# A methionine on a kinase helix: redesigning a minibinder

A methionine projects from a helix of type III pantothenate kinase from Alphaproteobacteria, offering a flexible, nonpolar side chain to an approaching protein. This site was the target of an 85-residue helical minibinder.

Target sequence: MQTDDPAQVGADRLVNAVAVAAAGDVPAIILDFGTATTFDVVRPAAPDGDVLAIYAGGVIAPGVYCSVKALVAAAAKLPSLAVDKFEPNLPVLGTSTQSAMKSGVLWGYVGLIDGLLTRLKAERGMAEAVVIGTGGMASLFAPHIEAIDKVDSALTMNGLRIIFDRNKG

Starting binder: MKLSKEAYIKRLKELIEQFEATEDEKEKKRLFKQITRVLAEMMDMPKDFFENEIFQKLFLSGNQNHFIEKVKQYLEVQEEELKNQ

Folding the sequences together gives this model.
């Protein structure tokens, strides 16, 4: 049962869905580059209800920094790696340990995200979904992922504000 | 007793820097509580909004760093809005 997750990763994912629905960006895929990299699918609600949108589910992938940390830990002599920028024309083929690691992390994540977005857009009714990037790494990756339609770094806090406003008291 | 938006941003940045610099669990917990209270005031919410048992259970289940990253992203947007007034 997905809702049995003790972390309740769904709480901030549901908050993001509220923000997206309030903006009218439905159907949507919310791509959050956080501690984990998460994909959340928001579908239109039935027209006869009060609900504007439905949280349909999602995908949880390892976060960028978690993946770097795991890679460095797995081979004790690998150098630390900064993933805070894409170098212009970063080659996919690394010719040193550091450039090979950087390529695998950065281009590997582009591939991971592209692959999952392609599959999610193939879900029924999702071909025209708005893909919204959020989270600290969104601005780093968005230029390399054409499928991301926009980046909204305040999505979660805006969603919390909307929930508070709807439940005053 | 409300501060300007700029003053709230400055205060939160200072607290977050201290939170990220310390490895003392008691100090991290104290700083996190201060951050959530200042954030609630900035957002015109009750100061204890983020201390709610449901919010803490759902958002803070051992993942304070995740929430701090969301706060940092929010502050960046708020700063940009001030520049574009």
């Amino acid at each position: 049962m997905q809702t049995d997750d003790p972390a309740q990763v769904g709480a901030d994912r549901l908050v993001n869905a509220v923000a997206v629905a309030a903006a009218g960006d439905v159907p949507a895929i919310i791509l959050d580059f956080g501690t984990a990299t998460t994909f959340d699918v928001v579908r239109p609600a039935a027209p006869d209800g009060d609900v504007l949108a439905i949280y349909a589910g999602g995908v949880i992938a390892p976060g960028v920094y978690c993946s770097v940390k795991a890679l460095v830990a797995a081979a004790a002599k690998l150098p630390s790696l900064a993933v805070d920028k894409f170098e212009p024309n970063l080659p996919v083929l690394g010719t040193s340990t550091q450039s090979a690691m950087k390529s695998g992390v950065l281009w590997g994540y582009v591939g991971l995200i592209d692959g999952l977005l392609t599959r999610l857009k193939a879900e029924r009714g999702m071909a025209e979904a708005v893909v919204i990037g959020t989270g600290g790494m969104a601005s780093l990756f968005a230029p390399h992922i054409e499928a991301i339609d926009k980046v909204d770094s305040a999505l979660t806090m805006n969603g919390l504000r909307i929930i508070f406003d709807r439940n005053k008291g | 007793m409300k501060l300007s938006k700029e003053a709230y941003i400055k205060r939160l940045k200072e607290l977050i820097e201290q939170f990220e610099a310390t490895e003392d669990e008691k100090e991290k917990k104290r700083l996190f509580k201060q951050i959530t209270r200042v954030l609630a005031e900035m957002m015109d919410m009750p100061k204890d909004f983020f201390e709610n048992e449901i919010f803490q259970k759902l958002f803070l289940s051992g993942n304070q760093n995740h929430f701090i990253e969301k706060v940092k992203q929010y502050l960046e947007v708020q700063e940009e809005e001030l520049k574009n007034q």

All structures and binding changes described here were computed by a structure prediction model, and none was measured.

At the start, binder residues L39, M43, F67 and Y74 surrounded that methionine, target M157. A binder loop carrying M45, P46 and F49 covered target F164, while binder K70 formed a salt bridge with target D32. Each round was compared with the parent sequence, meaning the best design up to that point. Substitutions always refer to the binder.

## Round 1: N65D+H66Y+Q73G

The binder bearing N65D+H66Y+Q73G was predicted to engage the target more tightly than the starting design. In helix 4, Y66 kept the histidine's hydrogen bond to target D12 and also packed against that residue, as a larger ring can. Q73 had rested on target G135 and S153, whereas G73 only grazed target S153 and A154. Position 65 made no steady contact in either form, and binder F59 gained packing on target T156. No substitution could be credited alone, and all three entered the parent sequence.

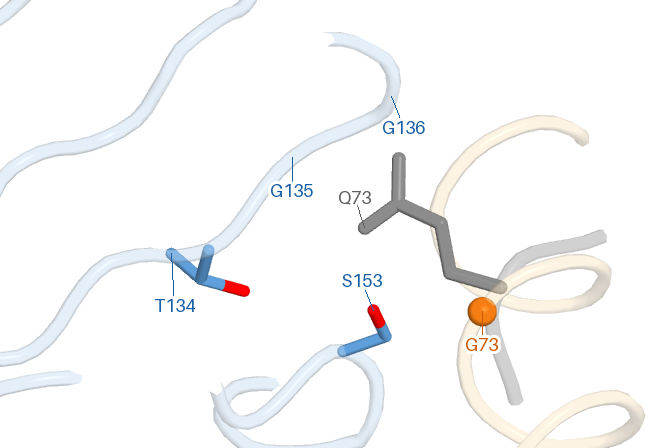
Q73G beside target T134, G135, G136 and S153, with the old side chain gray, the new one orange and target residues blue. Dashes in these pictures mark polar contacts in a single prediction; the text goes by what most predictions agree on, which may be fewer bonds.

## Round 2: M45D+L58W+E76S

For M45D+L58W+E76S, the computed result was a large loss of binding. The model could not place this variant reliably, so its contacts were unknown. In the parent, loop residue M45 packed on target R161 and F164, while L58 and E76 merely brushed target A11 and S153, respectively. Putting a short, charged side chain against a phenyl ring was one plausible cause. The variant was discarded.

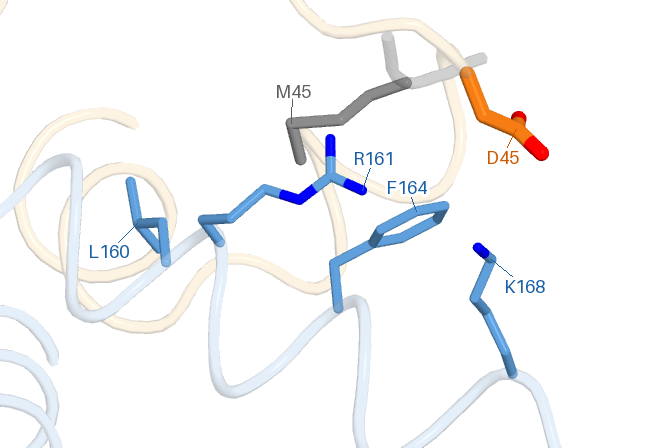
M45D, laid onto the earlier design's pose, near target L160, R161, F164 and K168.

## Round 3: M45Q

M45Q was predicted to make a far looser binder. Glutamine is about as long as methionine but polar, and it left target F164, making only glancing contact with target R161 and D165. Binder P46 also lost target F164, M43 lost target M157, and D44 lost a backbone hydrogen bond to target R161. New packing by binder N52 on target F164 and L58 on target A11 did not compensate. M45 was retained, as its nonpolar side chain appeared to anchor the whole loop.

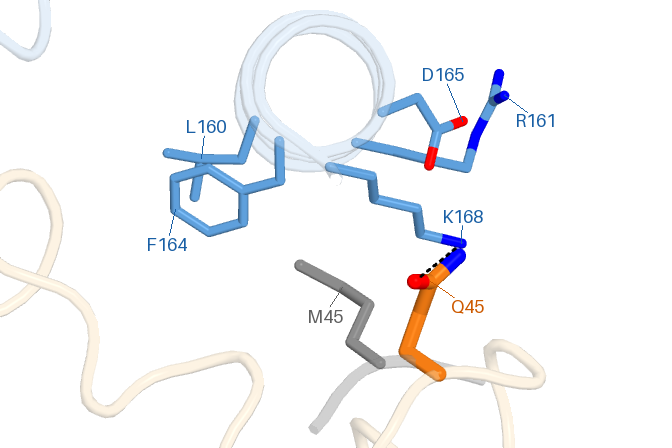
M45Q near target L160, R161, F164, D165 and K168.

## Round 4: K70H+Y74K

When edited by K70H+Y74K, the binder was expected to bind much less strongly, and no trustworthy pose emerged. In the parent's helix 4, K70 paired with target D32 and packed on target T156, while Y74 covered target A154 and M157. Histidine is shorter than lysine and mostly uncharged, and lysine at 74 would bring charge to a nonpolar patch. Either could have been responsible, and neither was kept.

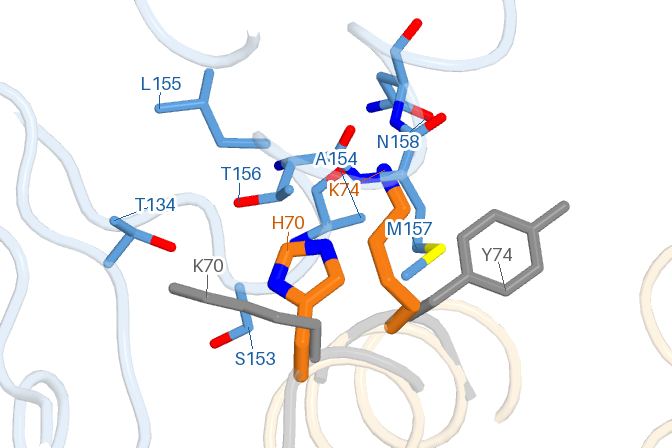
K70H+Y74K, laid onto the earlier design's pose, near target T134, A154, T156 and M157.

## Round 5: F49Y+E76M

With F49Y+E76M, predicted affinity stayed about the same. Tyrosine preserved the loop's aromatic packing on target F164, and methionine at 76 skimmed target S153 just as glutamate had. Both positions seemed tolerant of these changes, and the parent sequence stood.

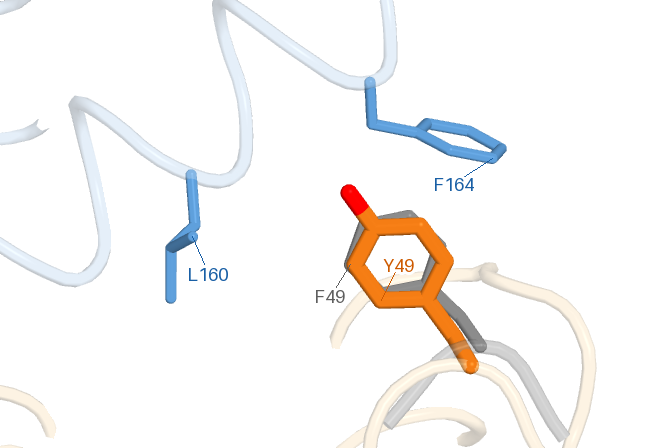
F49Y beside target L160 and F164.

## Round 6: L58M+G73W

Swapping in L58M+G73W left a weaker binder in the prediction. M58, in helix 3, replaced a faint contact with target A11 by a hydrogen bond between the backbones. W73 packed on target G135 and G136, which glycine had not reached. Binder F50 gained target L160, and Y66 gained a hydrogen bond to target D32 and packing on target G34. These added contacts did not explain the loss, although the bulky indole may have fitted poorly against the glycine loop. The pair was dropped.

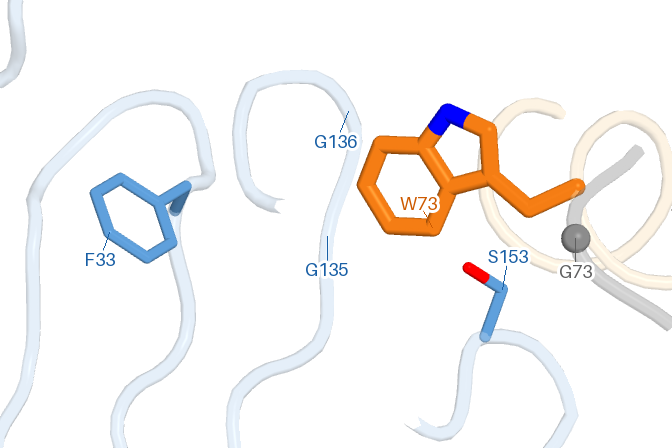
G73W beside target F33, G135, G136 and S153.

## Round 7: F49Y+E69D

The F49Y+E69D variant was predicted to hold the target more tightly than its parent. Y49 again packed on target F164. In helix 4, E69 had lacked a steady partner, but the shorter D69 hydrogen-bonded to the backbone of target G136, where an exposed amide could suit a carboxylate. Binder Y66 gained a hydrogen bond to target D32, while D44 lost its backbone bond to target R161 and F59 lost target A11.

Since F49Y had appeared in a neutral pair in round 5, E69D was the likelier contributor, though it was never tested alone. Both were carried forward.

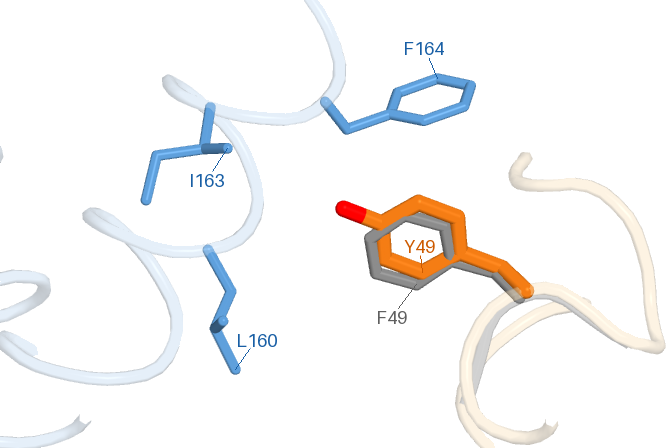
F49Y beside target L160, I163 and F164.

## Round 8: V71M

For V71M, the modelled result was a loss of binding relative to the parent. Valine and methionine at this helix 4 position both lay at the fringe of target M157, so the contacts offered no explanation. The longer side chain may have been harder to accommodate within the binder. Valine stayed.

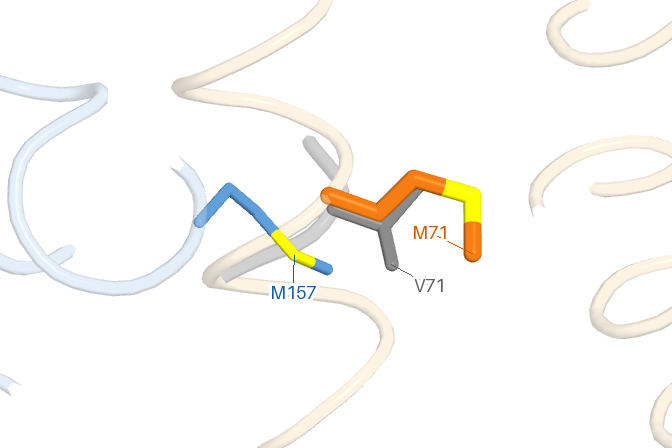
V71M beside target M157.

## Round 9: M45D+E76D

M45D+E76D was judged likely to bind far more loosely, and the model found no dependable pose. E76 had only brushed target S153 and had accepted methionine in round 5. Suspicion therefore fell on the removal of M45 from target R161 and F164, consistent with round 3. The parent was unchanged.

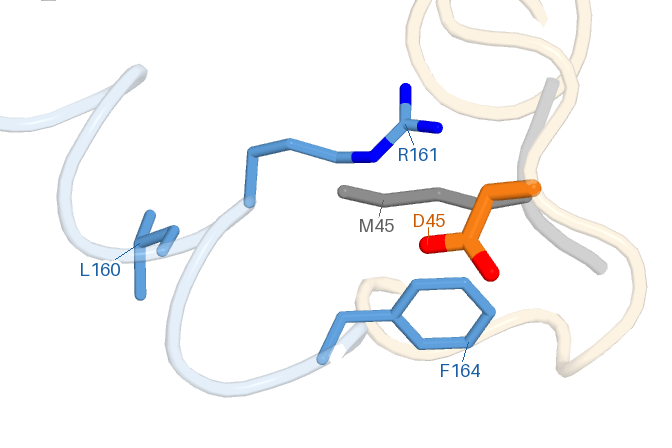
M45D, laid onto the earlier design's pose, near target L160, R161 and F164.

## Round 10: M45D+G73K+Y74F

Once edited by M45D+G73K+Y74F, the binder was expected to bind much more weakly, again without a reliable pose. Besides replacing M45, the variant put a long, charged side chain near target S153 and A154 and removed the hydroxyl from the ring covering target M157. The change at 45 could have sufficed for the loss, so little was learned about the other two. None was kept.

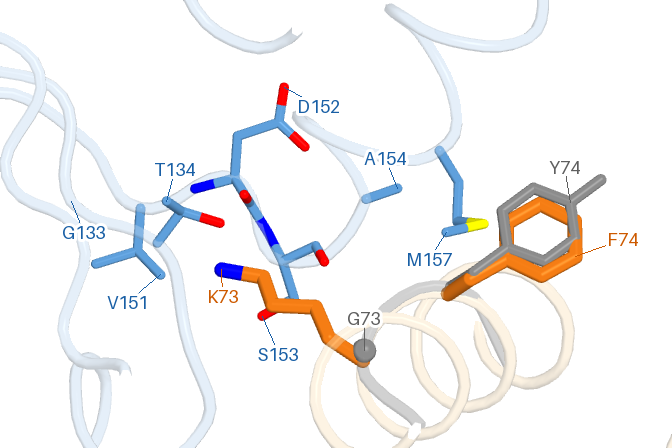
Y74F+G73K, laid onto the earlier design's pose, near target T134, S153, A154 and M157.

## Round 11: K70R

With K70R, computed affinity held roughly steady. Arginine preserved the salt bridge to target D32 and the packing on target T156, and added a hydrogen bond to the backbone of target F33. Binder F59 also regained target A11. Either long, positive side chain apparently served, with no clear benefit from the extra bond. The parent kept lysine.

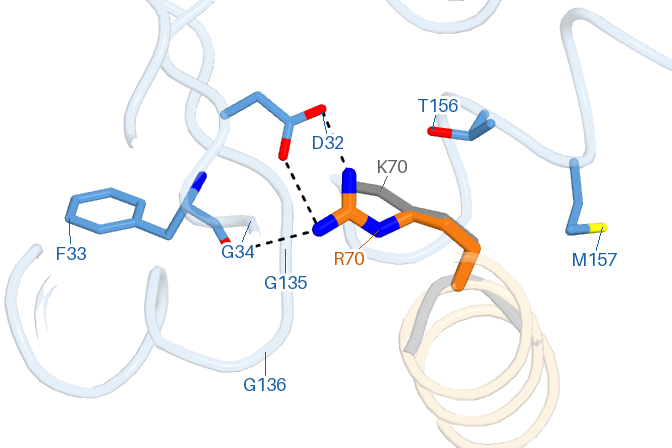
K70R near target D32, F33, G34 and T156.

## Round 12: I54E+N63Q

Introducing I54E+N63Q left a far weaker binder by prediction, with no credible pose. Neither I54 in helix 3 nor N63 in the following loop had steadily touched the target, so the contacts could not account for the result. Both substitutions were rejected.

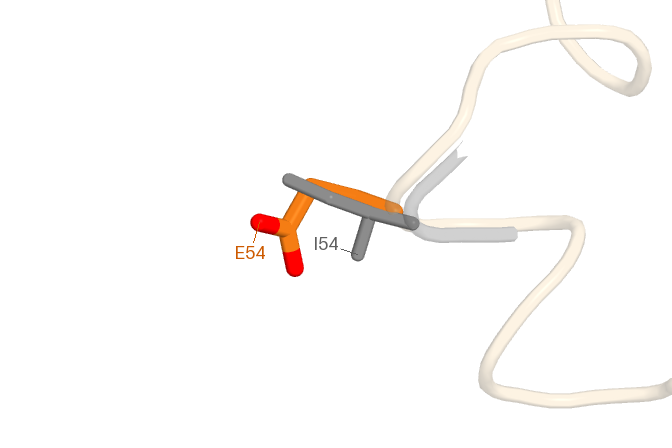
I54E, with no target residue close enough to be drawn.

## Round 13: L39V

The binder bearing L39V was predicted to engage the target more tightly than the parent did. Valine, in helix 2, still packed on target M157 despite being one carbon smaller. Binder F50 now packed on target M157 and L160, and K70 also reached target M157. The shorter side chain may have let its neighbors close around the methionine. L39V joined the parent sequence.

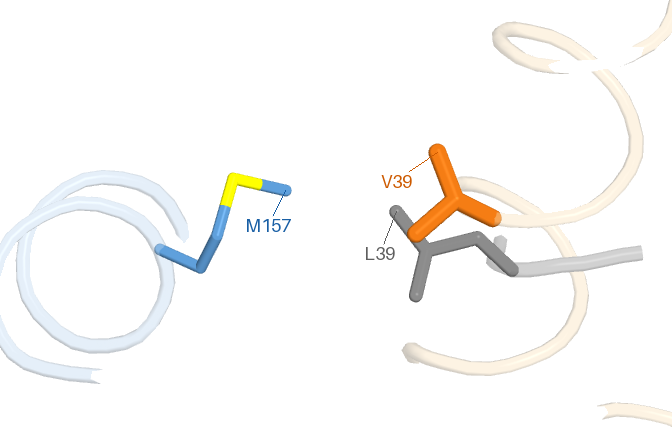
L39V beside target M157.

## Round 14: K57E+L60I+F67Y

For K57E+L60I+F67Y, the computed outcome was a loss of binding. Positions 57 and 60 in helix 3 had no steady target contact before or after, and Y67 packed on target M157 as phenylalanine had. The contacts left the loss unexplained. A hydroxyl might have been unwelcome in this nonpolar cluster, but the helix 3 changes could also have mattered. The variant was set aside.

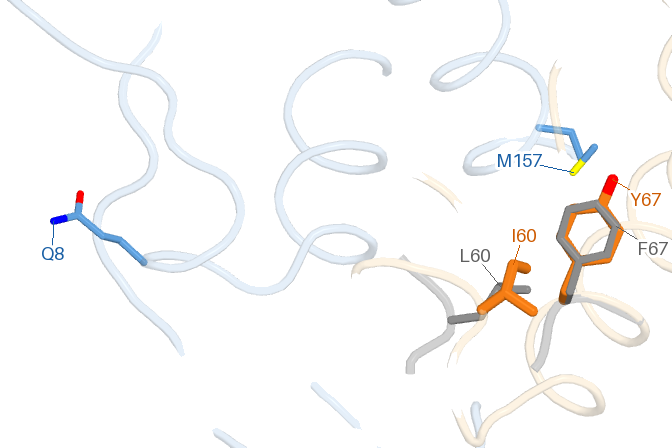
F67Y+L60I, shown with target Q8 and M157.

## Round 15: I54E

I54E alone was predicted to give a far looser binder. Neither side chain steadily contacted the target, yet binder F50 lost its packing on target M157. The effect was probably indirect: isoleucine may support the binder's own nonpolar packing in a way that charged glutamate cannot. This could also explain round 12. I54 was retained.

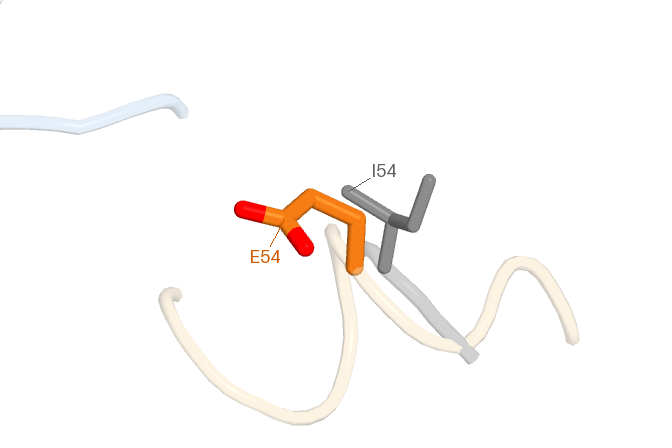
I54E, with the old binder laid onto the new pose and no target residue close enough to be drawn.

## Round 16: I54E+N63Q

When I54E+N63Q was applied to the parent now carrying V39, much weaker binding was expected, and the model could not settle on a pose. In this parent, N63 lightly touched target T35, while I54 still had no steady contact. Because I54E had caused a large predicted loss alone, the role of N63Q remained unknown. The pair was discarded.

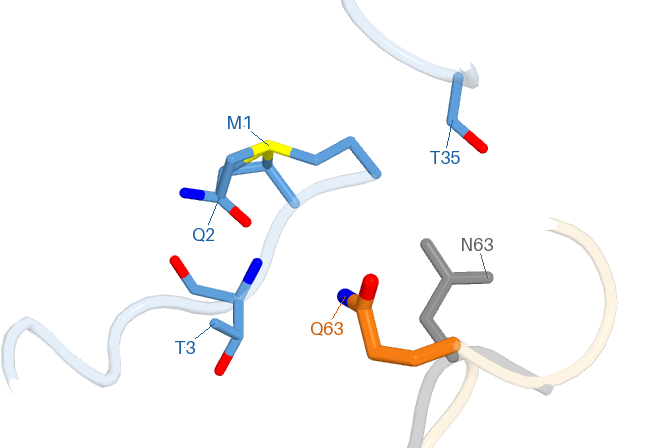
N63Q, laid onto the earlier design's pose, near target M1, Q2, T3 and T35.

## Round 17: V71M+K83R

With V71M+K83R, predicted affinity decreased. V71 packed on target M157 in this parent, whereas M71 only grazed it. Position 83 had no steady contact as lysine or arginine, and binder F59 regained target A11. Together with round 8, this suggested that compact valine fitted position 71 better. Neither substitution was adopted.

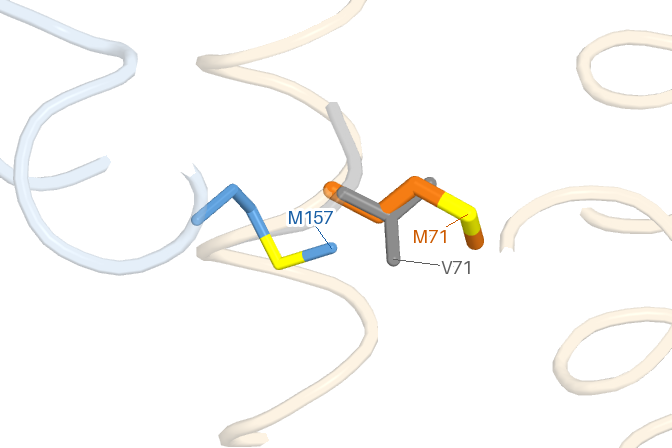
V71M beside target M157.

## The design with L39V+F49Y+N65D+H66Y+E69D+Q73G

The best design came from round 13 and included the substitutions of rounds 1 and 7. It was predicted to bind far better than the starting design, with a confidently modelled interface.

Final binder: MKLSKEAYIKRLKELIEQFEATEDEKEKKRLFKQITRVVAEMMDMPKDYFENEIFQKLFLSGNQDYFIDKVKGYLEVQEEELKNQ

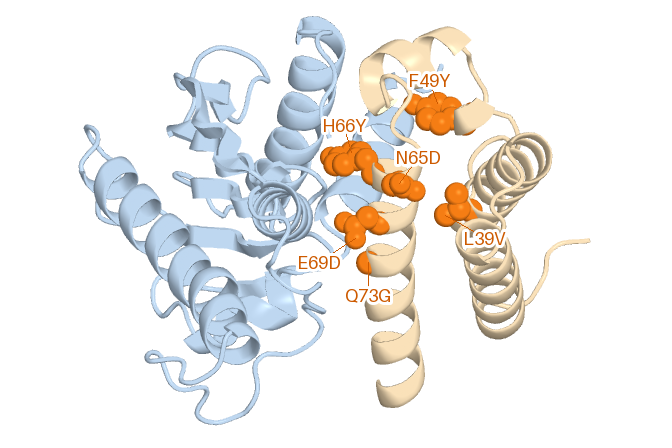
The final complex, with the target pale blue, the binder pale orange and side chains that differ from the start as orange spheres.

## What the target wants from a binder

The predictions favored a close nonpolar enclosure of target M157, built from binder V39, M43, F50, F67, V71 and Y74, with compact valine preferred at 39 and 71. At target F164, they favored methionine at binder position 45, accompanied by P46 and either phenylalanine or tyrosine at 49. Binder F55 and F59 covered target L160.

On the polar side, the predictions favored lysine or arginine at binder position 70, facing target D32. Tyrosine at 66 against target D12, aspartate at 69 by target G136, and glycine at 73 also belonged to the best design, although each arrived with other substitutions.

The changes to avoid, by these predictions, were polar or acidic residues at 45, methionine at 71, the combined replacement of K70 and Y74 by histidine and lysine, and glutamate at 54, a position that mattered without steadily touching the target.